# Minibinder variants against a cyanobacterial DUF2007 protein

A tryptophan at the start of a helix marked the binding site on the target, a DUF2007 domain-containing protein from Cyanobacteriota. A second tryptophan sat in the loop just before it, and a strip of leucine and methionine continued along the helix. The binder was a helical minibinder of 86 residues. All structures and binding effects described here were predicted by computation, and none was measured at the bench.

Target sequence: MTLRTTSWRWEAELMQQLLEAHGIPTRILDLGSTSYFGAGSPAALQVYAKDRWTALLLLSPIEEE

Starting binder: SAERIRILKEVLEIARKMSPAQKKVFRELYDEVMENVRKAGLSEAQYFKVLLPIARIVVENPDEKTIKRLGRKAMKKEIAKVLLNK

Backbone model:
Amino acid sequence: MTLRTTSWRWEAELMQQLLEAHGIPTRILDLGSTSYFGAGSPAALQVYAKDRWTALLLLSPIEEE
Amino acid sequence: SAERIRILKEVLEIARKMSPAQKKVFRELYDEVMENVRKAGLSEAQYFKVLLPIARIVVENPDEKTIKRLGRKAMKKEIAKVLLNK
């Protein structure tokens, strides 16, 4: 399932690396034409449903305010 | 490892502070890092160490030319460091 959508693929790739470092498998899907407008097309970061809450928790400290 | 996680979290926090223009420049440097890490024979797990100082340069400088110059210099330095530690 989609955990986050990002404006740039590199954003999703960094989140992927963080989650994978915690043992959470992830997948990145392109949401648009990457070649059509350059490499900066939006991307979806996906996790298994069973990992959704853990993944959200791991990403939450980044937005801590 | 705990160090990798800490560095990745720091890079993500810095990335959130980037303006849209800074994110665009960072994407170019990010692509260059990935290419150079691959050429040097380094693992994809090591590229985050190269990315951290580059991310700091991007948010600390408003000028695209300065960001690219300093970022590419830091990239070469950090890749050399990783190679020496192998």
């Amino acid at each position: 399932m989609t955990l986050r959508t990002t404006s740039w693929r590199w954003e999703a790739e960094l989140m992927q690396q963080l989650l994978e470092a915690h043992g959470i498998p992830t997948r990145i899907l392109d949401l648009g034409s990457t070649s059509y407008f350059g490499a900066g097309s939006p991307a979806a970061l996906q996790v298994y449903a069973k990992d959704r809450w853990t993944a959200l928790l791991l990403l939450s400290p980044i937005e801590e305010e | 490892s705990a160090e990798r996680i800490r560095i990745l979290k720091e890079v993500l926090e810095i990335a959130r502070k980037m303006s849209p223009a800074q994110k665009k420049v960072f994407r170019e440097l990010y692509d260059e890092v990935m290419e150079n890490v691959r050429k040097a024979g380094l693992s994809e797990a090591q590229y985050f160490k190269v990315l951290l100082p580059i991310a700091r340069i991007v948010v600390e400088n408003p000028d695209e030319k300065t960001i690219k110059r300093l970022g590419r210099k830091a990239m070469k330095k950090e890749i050399a460091k990783v190679l020496l530690n192998k």

In the starting model, binder helix 1 lay along target L14, M15 and L18, while helix 2 met the two tryptophans, target W8 and W10. Each variant was built on the best design so far, called the incumbent, and compared with it. Mutations always refer to the binder, and target residues are marked as such.

## The tryptophan pair and its neighbors

The first variant was V11I/R27E. V11 in helix 1 had rested against target L14, and R27 in helix 2 against target W8 and W10. With these mutations, the predicted hold of the binder on the target tightened, and the variant became the incumbent. Both new residues kept the old partners. E27 added a hydrogen bond to target S41, and binder K23 gained a backbone hydrogen bond with target W10. These bonds may explain the gain, although neither mutation was tested alone.

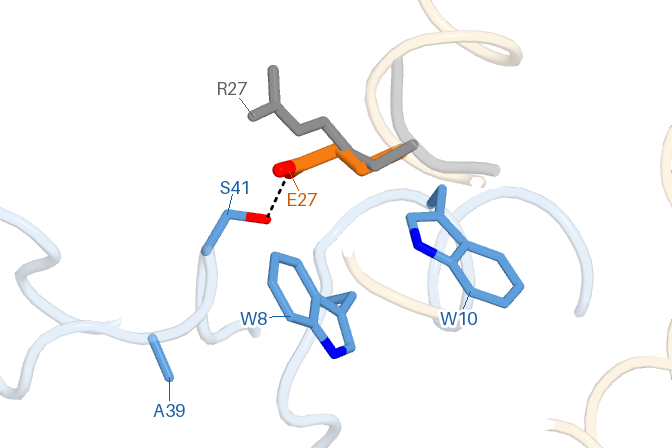
R27E beside target W8, W10 and S41, with the old side chain in gray, the new one in orange and target residues in blue. Here and below, any dashes link polar atoms that lie close in one sampled model; some don't hold up in repeat predictions, and the text doesn't count them.

I11M/E44T changed the isoleucine on target L14 and a helix 3 glutamate that grazed target Q17. This binder was expected to bind about as avidly as the incumbent, which stayed in place. M11 still met target L14, while T44 made no lasting contact. Binder R4 gained a hydrogen bond to target Q17 and binder L12 reached target L59, but binder Y30 left target L14, so small gains and losses may have cancelled.

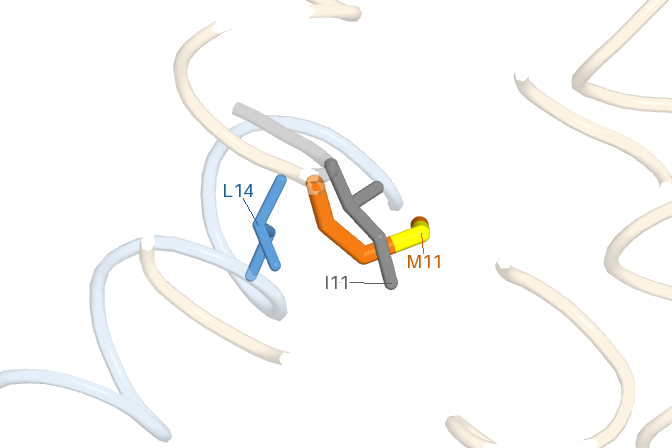
I11M next to target L14.

K23V/F48Q replaced a helix 2 lysine and a helix 3 phenylalanine. K23 had lain against both target tryptophans and formed a salt bridge with target E11, and F48 had touched target Q17. The pair was predicted to weaken binding greatly and was dropped. The binder could no longer be placed on the target with confidence. Valine has neither the reach nor the charge to pair with a glutamate, a plausible cause, though F48Q may have contributed.

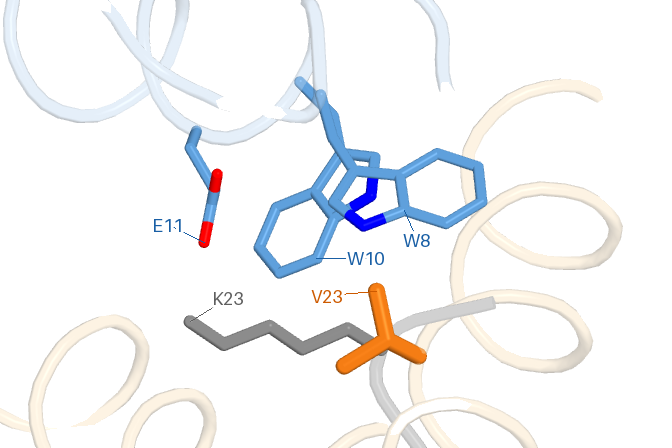
K23V with target W8, W10 and E11.

K24V/F26L altered two helix 2 residues, K24 on target W8 and F26 on target W10. In their presence, modelled binding appeared sharply diminished, and the incumbent stood. Each new side chain still touched its tryptophan, but binder M18, K23 and Y30 lost packing with target W10, E11 and L14, respectively. The broad phenylalanine ring may have supported its neighbors in a way leucine could not, but its effect was not separated from that of K24V.

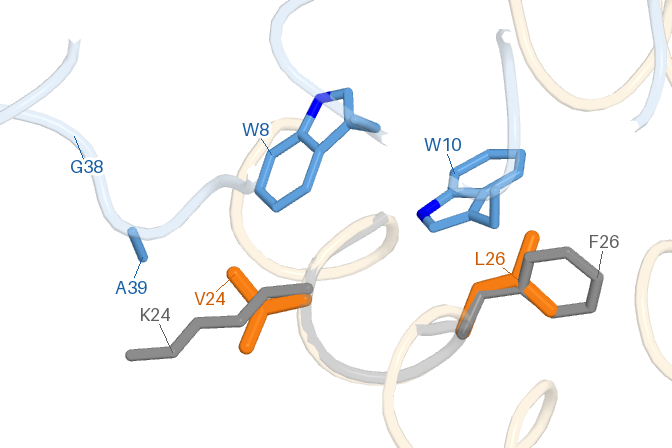
K24V/F26L near target W8, W10, G38 and A39.

Y30H changed a single helix 2 residue, which had spanned target W10, E13 and L14 and hydrogen-bonded to that glutamate. With histidine there, the computed hold on the target loosened, and tyrosine was retained. H30 touched only target W10. The shorter side chain probably could not cover the tryptophan and also reach the residues one helical turn along.

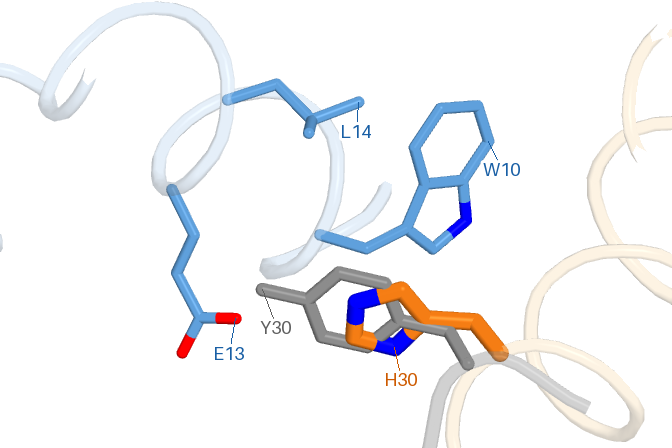
Y30H facing target W10, E13 and L14.

E13H/E27M replaced two binder glutamates. E13 in helix 1 had brushed target I62, and E27 had joined the target tryptophans to target S41. This binder was predicted to bind less avidly than the incumbent and was set aside. H13 gained a hydrogen bond to target E63, while M27 kept both tryptophans but lost the bond to the serine. That loss may have outweighed the new contact.

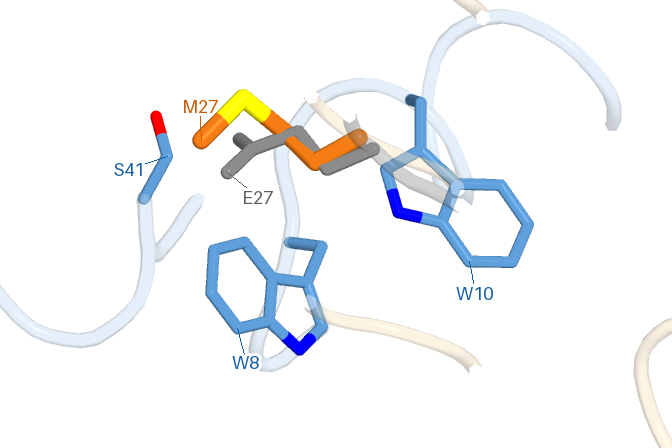
E27M among target W8, W10 and S41.

E27L/Y47I put leucine in place of the same serine-bound glutamate and changed a helix 3 tyrosine that only skimmed target Q17. The mutations weakened predicted binding and were not kept. L27 covered the tryptophans and reached target A39 and G40, while I47 had no stable partner. The bond to target S41 was gone, as was the backbone bond between binder K23 and target W10. Wider nonpolar contact apparently did not make up for the losses.

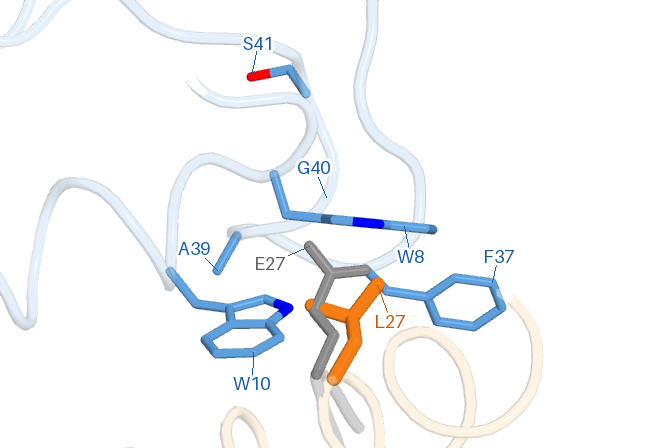
E27L with target W8, W10, A39, G40 and S41.

K24E/Y47S reversed the charge of the lysine on target W8 and shortened the tyrosine at the edge of target Q17. In the presence of this pair, computed binding appeared enhanced, and the variant became the incumbent. E24 still leaned on target W8, and S47 made no steady contact. Nearby, binder E44 now packed against target Q17 and hydrogen-bonded to it. Removing the bulky tyrosine may have let helix 3 settle closer, though the charge reversal could also have mattered.

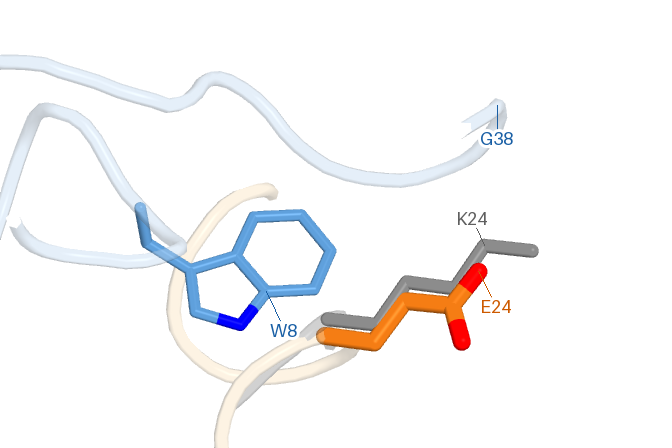
K24E beside target W8 and G38.

## The leucine strip and the ends of the site

K9I replaced a helix 1 lysine that lay against target L18. With this mutation, the predicted hold on the target was essentially unchanged, so the incumbent remained. I9 kept the same partner. Binder L12 traded target L18 for I62, and binder R16 gained a hydrogen bond to the backbone of target I62. The rearrangement brought no clear benefit, perhaps because the carbon chain of lysine already packed adequately.

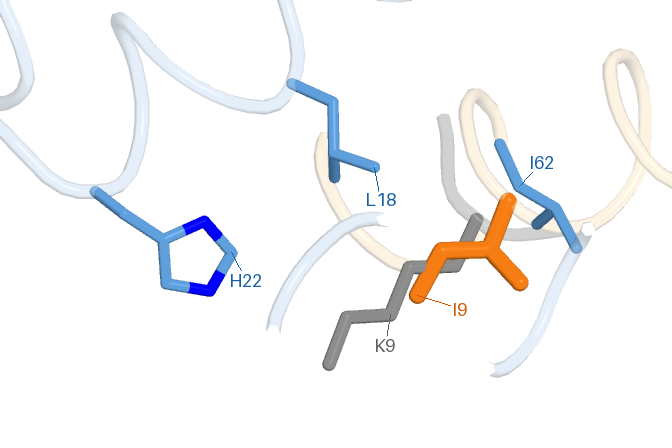
K9I near target L18, H22 and I62.

K23V/L51F combined a change to the lysine paired with target E11 and a larger side chain at a helix 3 position that scarcely met target L14. This binder was expected to bind far less avidly than the incumbent and was discarded. No reliable arrangement of the complex emerged. Both variants containing K23V had now behaved this way with different companions, which pointed to the loss of the lysine without isolating it.

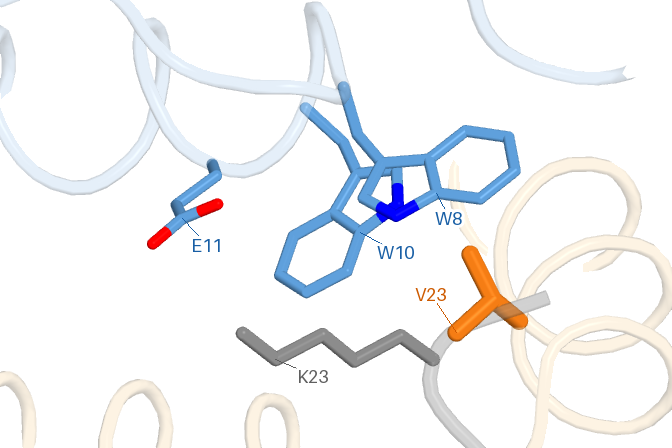
K23V and the nearby target residues W8, W10 and E11.

L8S/E27D shortened two side chains. L8 in helix 1 had covered target Q17 and L18, and E27 had reached past the tryptophans to target S41. The pair was predicted to weaken binding and was not carried forward. S8 touched only target L18, D27 made no bond to the serine, and binder E44 lost its grip on target Q17. Aspartate kept the charge but was probably too short, and the smaller residue at position 8 may have added to the cost.

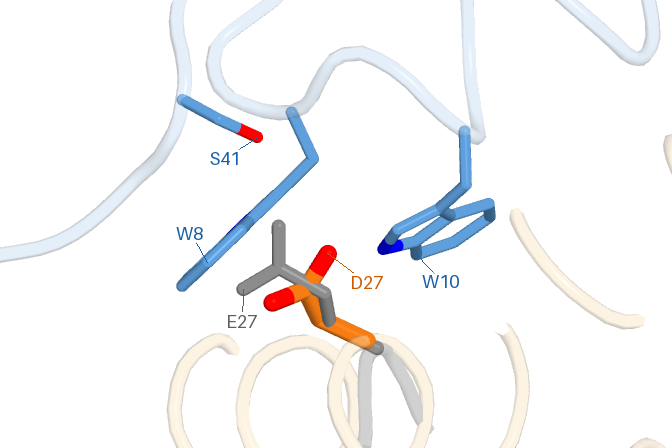
E27D alongside target W8, W10 and S41.

E27L/E44N replaced the glutamates that hydrogen-bonded to target S41 and Q17, respectively. With both mutations present, modelled binding appeared greatly diminished, and the incumbent stood. L27 again spread onto target A39 and G40, while N44 had no persistent contact. Losing polar anchors on two different helices could account for the size of the drop.

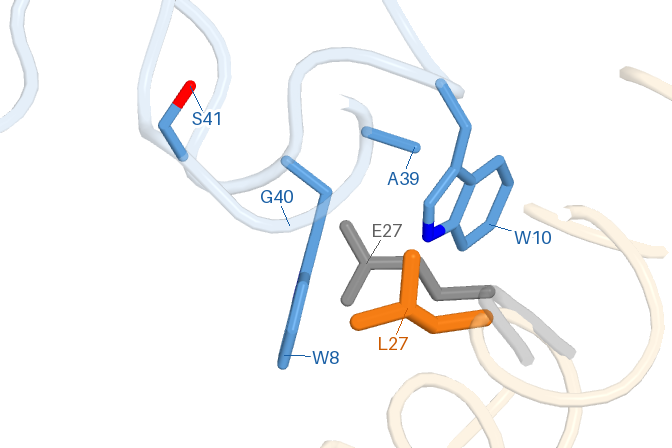
E27L amid target W8, W10, A39, G40 and S41.

K9I/E13R changed two helix 1 residues, the lysine on target L18 and the glutamate that now lightly touched target P61. With this pair, the computed hold on the target tightened, making it the incumbent. I9 bridged target L18 and P61, and R13 hydrogen-bonded to the backbone of target P61 while lying against target I62. Binder L12 and R16 shifted as they had with K9I alone. Since that mutation had been neutral, arginine probably made the difference, possibly with help from the isoleucine.

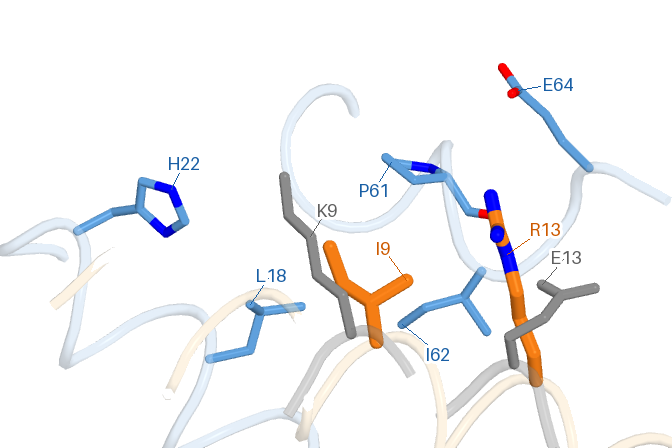
K9I/E13R with target L18, H22, P61 and I62.

I9F/A15M enlarged the isoleucine between target L18 and P61 and a helix 1 alanine that sat against target W10. This binder was predicted to bind much less avidly than the incumbent and was dropped. F9 additionally reached target I62, and M15 reached target E11. However, binder I5 left target L18, and R13 lost both of its target contacts. Extra bulk at either position may have pushed helix 1 out of its seat.

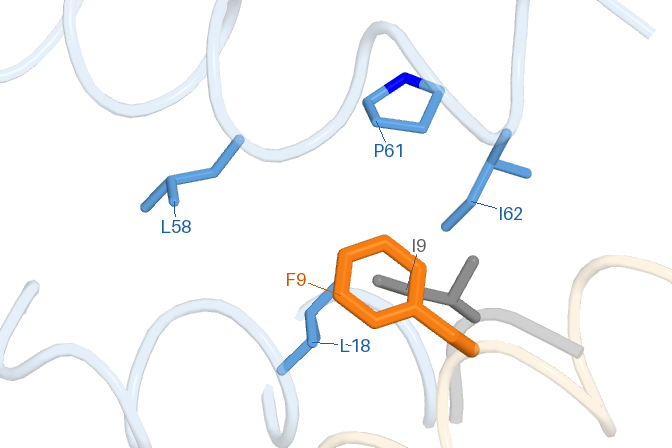
I9F among target L18, L58, P61 and I62.

## The rim and the polar contacts

M18F/V59L altered a loop methionine that touched target W10 and a helix 3 valine with no regular target contact. The mutations weakened computed binding, and the incumbent was retained. F18 still met the tryptophan and L59 stayed clear of the target, but binder E27 lost its hydrogen bond to target S41. The effect may have been indirect, and the contacts did not show which mutation caused it.

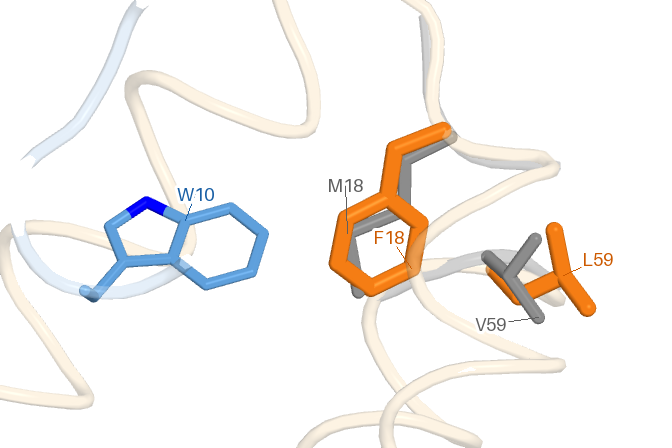
M18F/V59L shown with target W10.

F48P placed proline in helix 3, where phenylalanine had rested on target L14 and Q17. In its presence, predicted binding appeared enhanced, and the variant became the incumbent. P48 made only glancing contact with target Q17, and binder S47 took over from E44 in hydrogen-bonding to that glutamine. Proline often disrupts helices but can be tolerated near their start. It may have adjusted the local backbone here, although the contacts alone did not explain the gain.

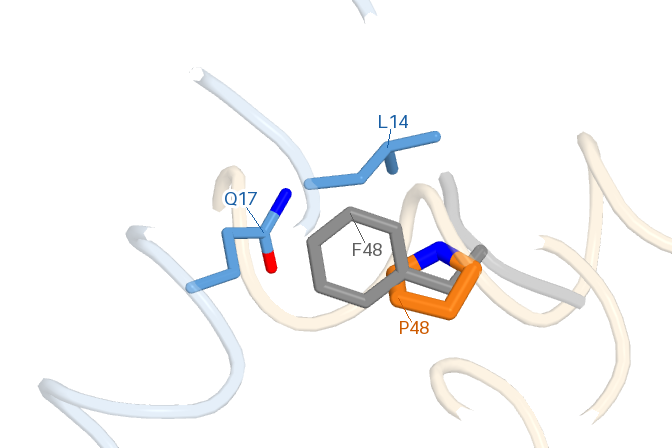
F48P next to target L14 and Q17.

K23E/S47K reversed the charge of the lysine salt-bridged to target E11 and replaced the serine bonded to target Q17. With these mutations, the modelled hold on the target loosened, and neither was kept. E23 stayed on both tryptophans and hydrogen-bonded to target W8, but it brought a negative charge close to target E11. K47 found no steady partner. Charge repulsion and the lost glutamine bond were both likely costs.

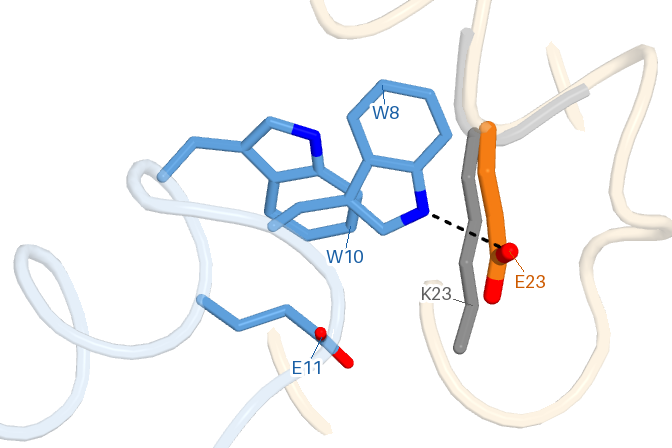
K23E facing target W8, W10 and E11.

I5K/Y30W changed the helix 1 isoleucine on target L18, A21 and H22, along with the tyrosine on target W10, E13 and L14. This binder was expected to bind less avidly than the incumbent and was set aside. W30 reproduced the contacts of tyrosine, including the hydrogen bond. K5 lost target L18, and further along helix 1, contacts with target M15 and P61 disappeared. That pattern suggested the lysine was the larger problem, though it did not clear the tryptophan.

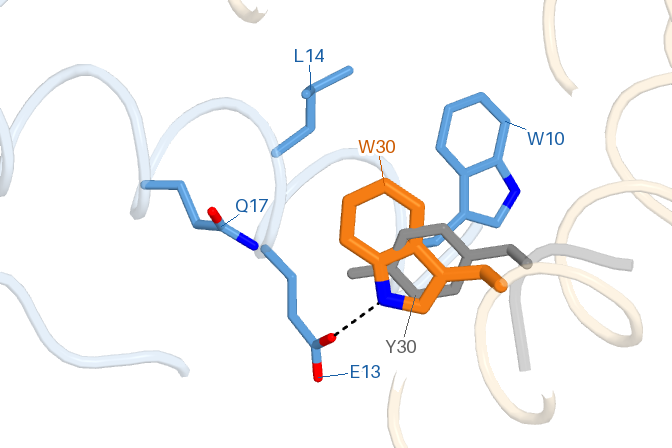
Y30W with target W10, E13, L14 and Q17.

R13I replaced the arginine that bonded to the backbone of target P61 and lay against target I62. The mutation was predicted to weaken binding, so arginine stayed. I13 still touched target I62, but its side chain could not donate a hydrogen bond, and binder I9 lost target P61. Nonpolar contact alone seemed a poor substitute for the backbone bond.

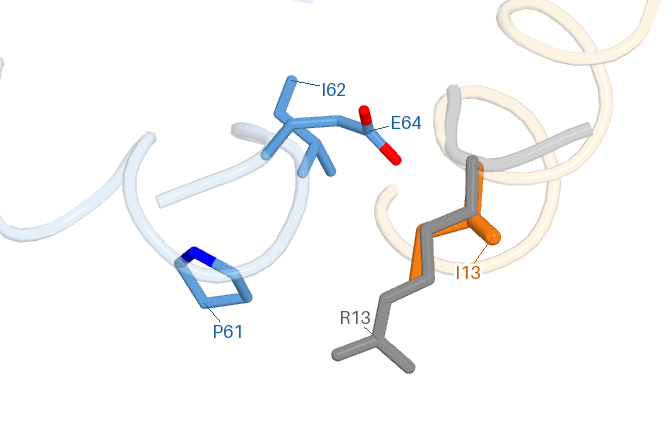
R13I near target P61, I62 and E64.

## The interface as a whole

The best design was the incumbent established by F48P, which carried K9I/V11I/E13R/K24E/R27E/Y47S/F48P relative to the start. It ranked far above the starting binder in predicted binding, and its interface was modelled with confidence.

Final binder: SAERIRILIEILRIARKMSPAQKEVFEELYDEVMENVRKAGLSEAQSPKVLLPIARIVVENPDEKTIKRLGRKAMKKEIAKVLLNK

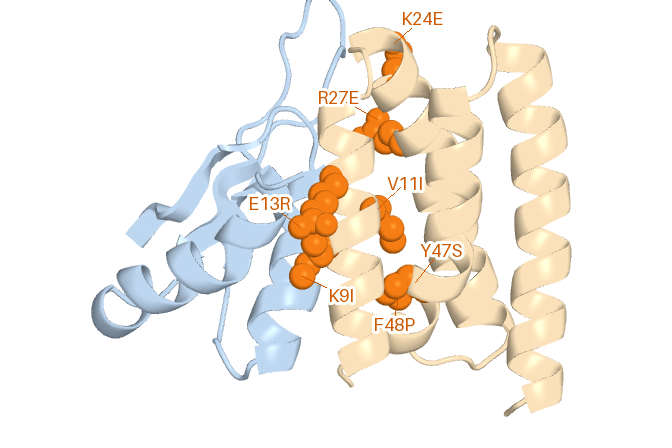
The final complex, with the target in pale blue, the binder in pale orange and the side chains that differ from the start as orange spheres.

Around target W8 and W10, the predictions favored helix 2 side chains that both packed against a tryptophan and reached a polar partner. Binder K23 paired with target E11, binder E27 with target S41, and binder Y30 with target E13. Binder A15, M18, E24 and F26 completed the cover. Much of this evidence came from paired mutations, so individual contributions remained uncertain.

Along target L14, M15 and L18, the models favored aliphatic residues at binder positions 5, 8 and 12. Isoleucine at 9 together with arginine at 13 extended the interface to target P61 and I62, supported by binder R16. Near target Q17, they preferred compact serine and proline to aromatic rings at binder positions 47 and 48.

The predictions argued against valine or a negative charge at binder position 23, a nonpolar or shorter residue at 27, histidine at 30 and isoleucine at 13. They also disfavored variants with polar residues at 5 or 8, added bulk at 9 and 15 together, or the K24V/F26L pair. Extra packing was not favored when it came at the expense of the hydrogen bonds to target S41 or the backbone of target P61.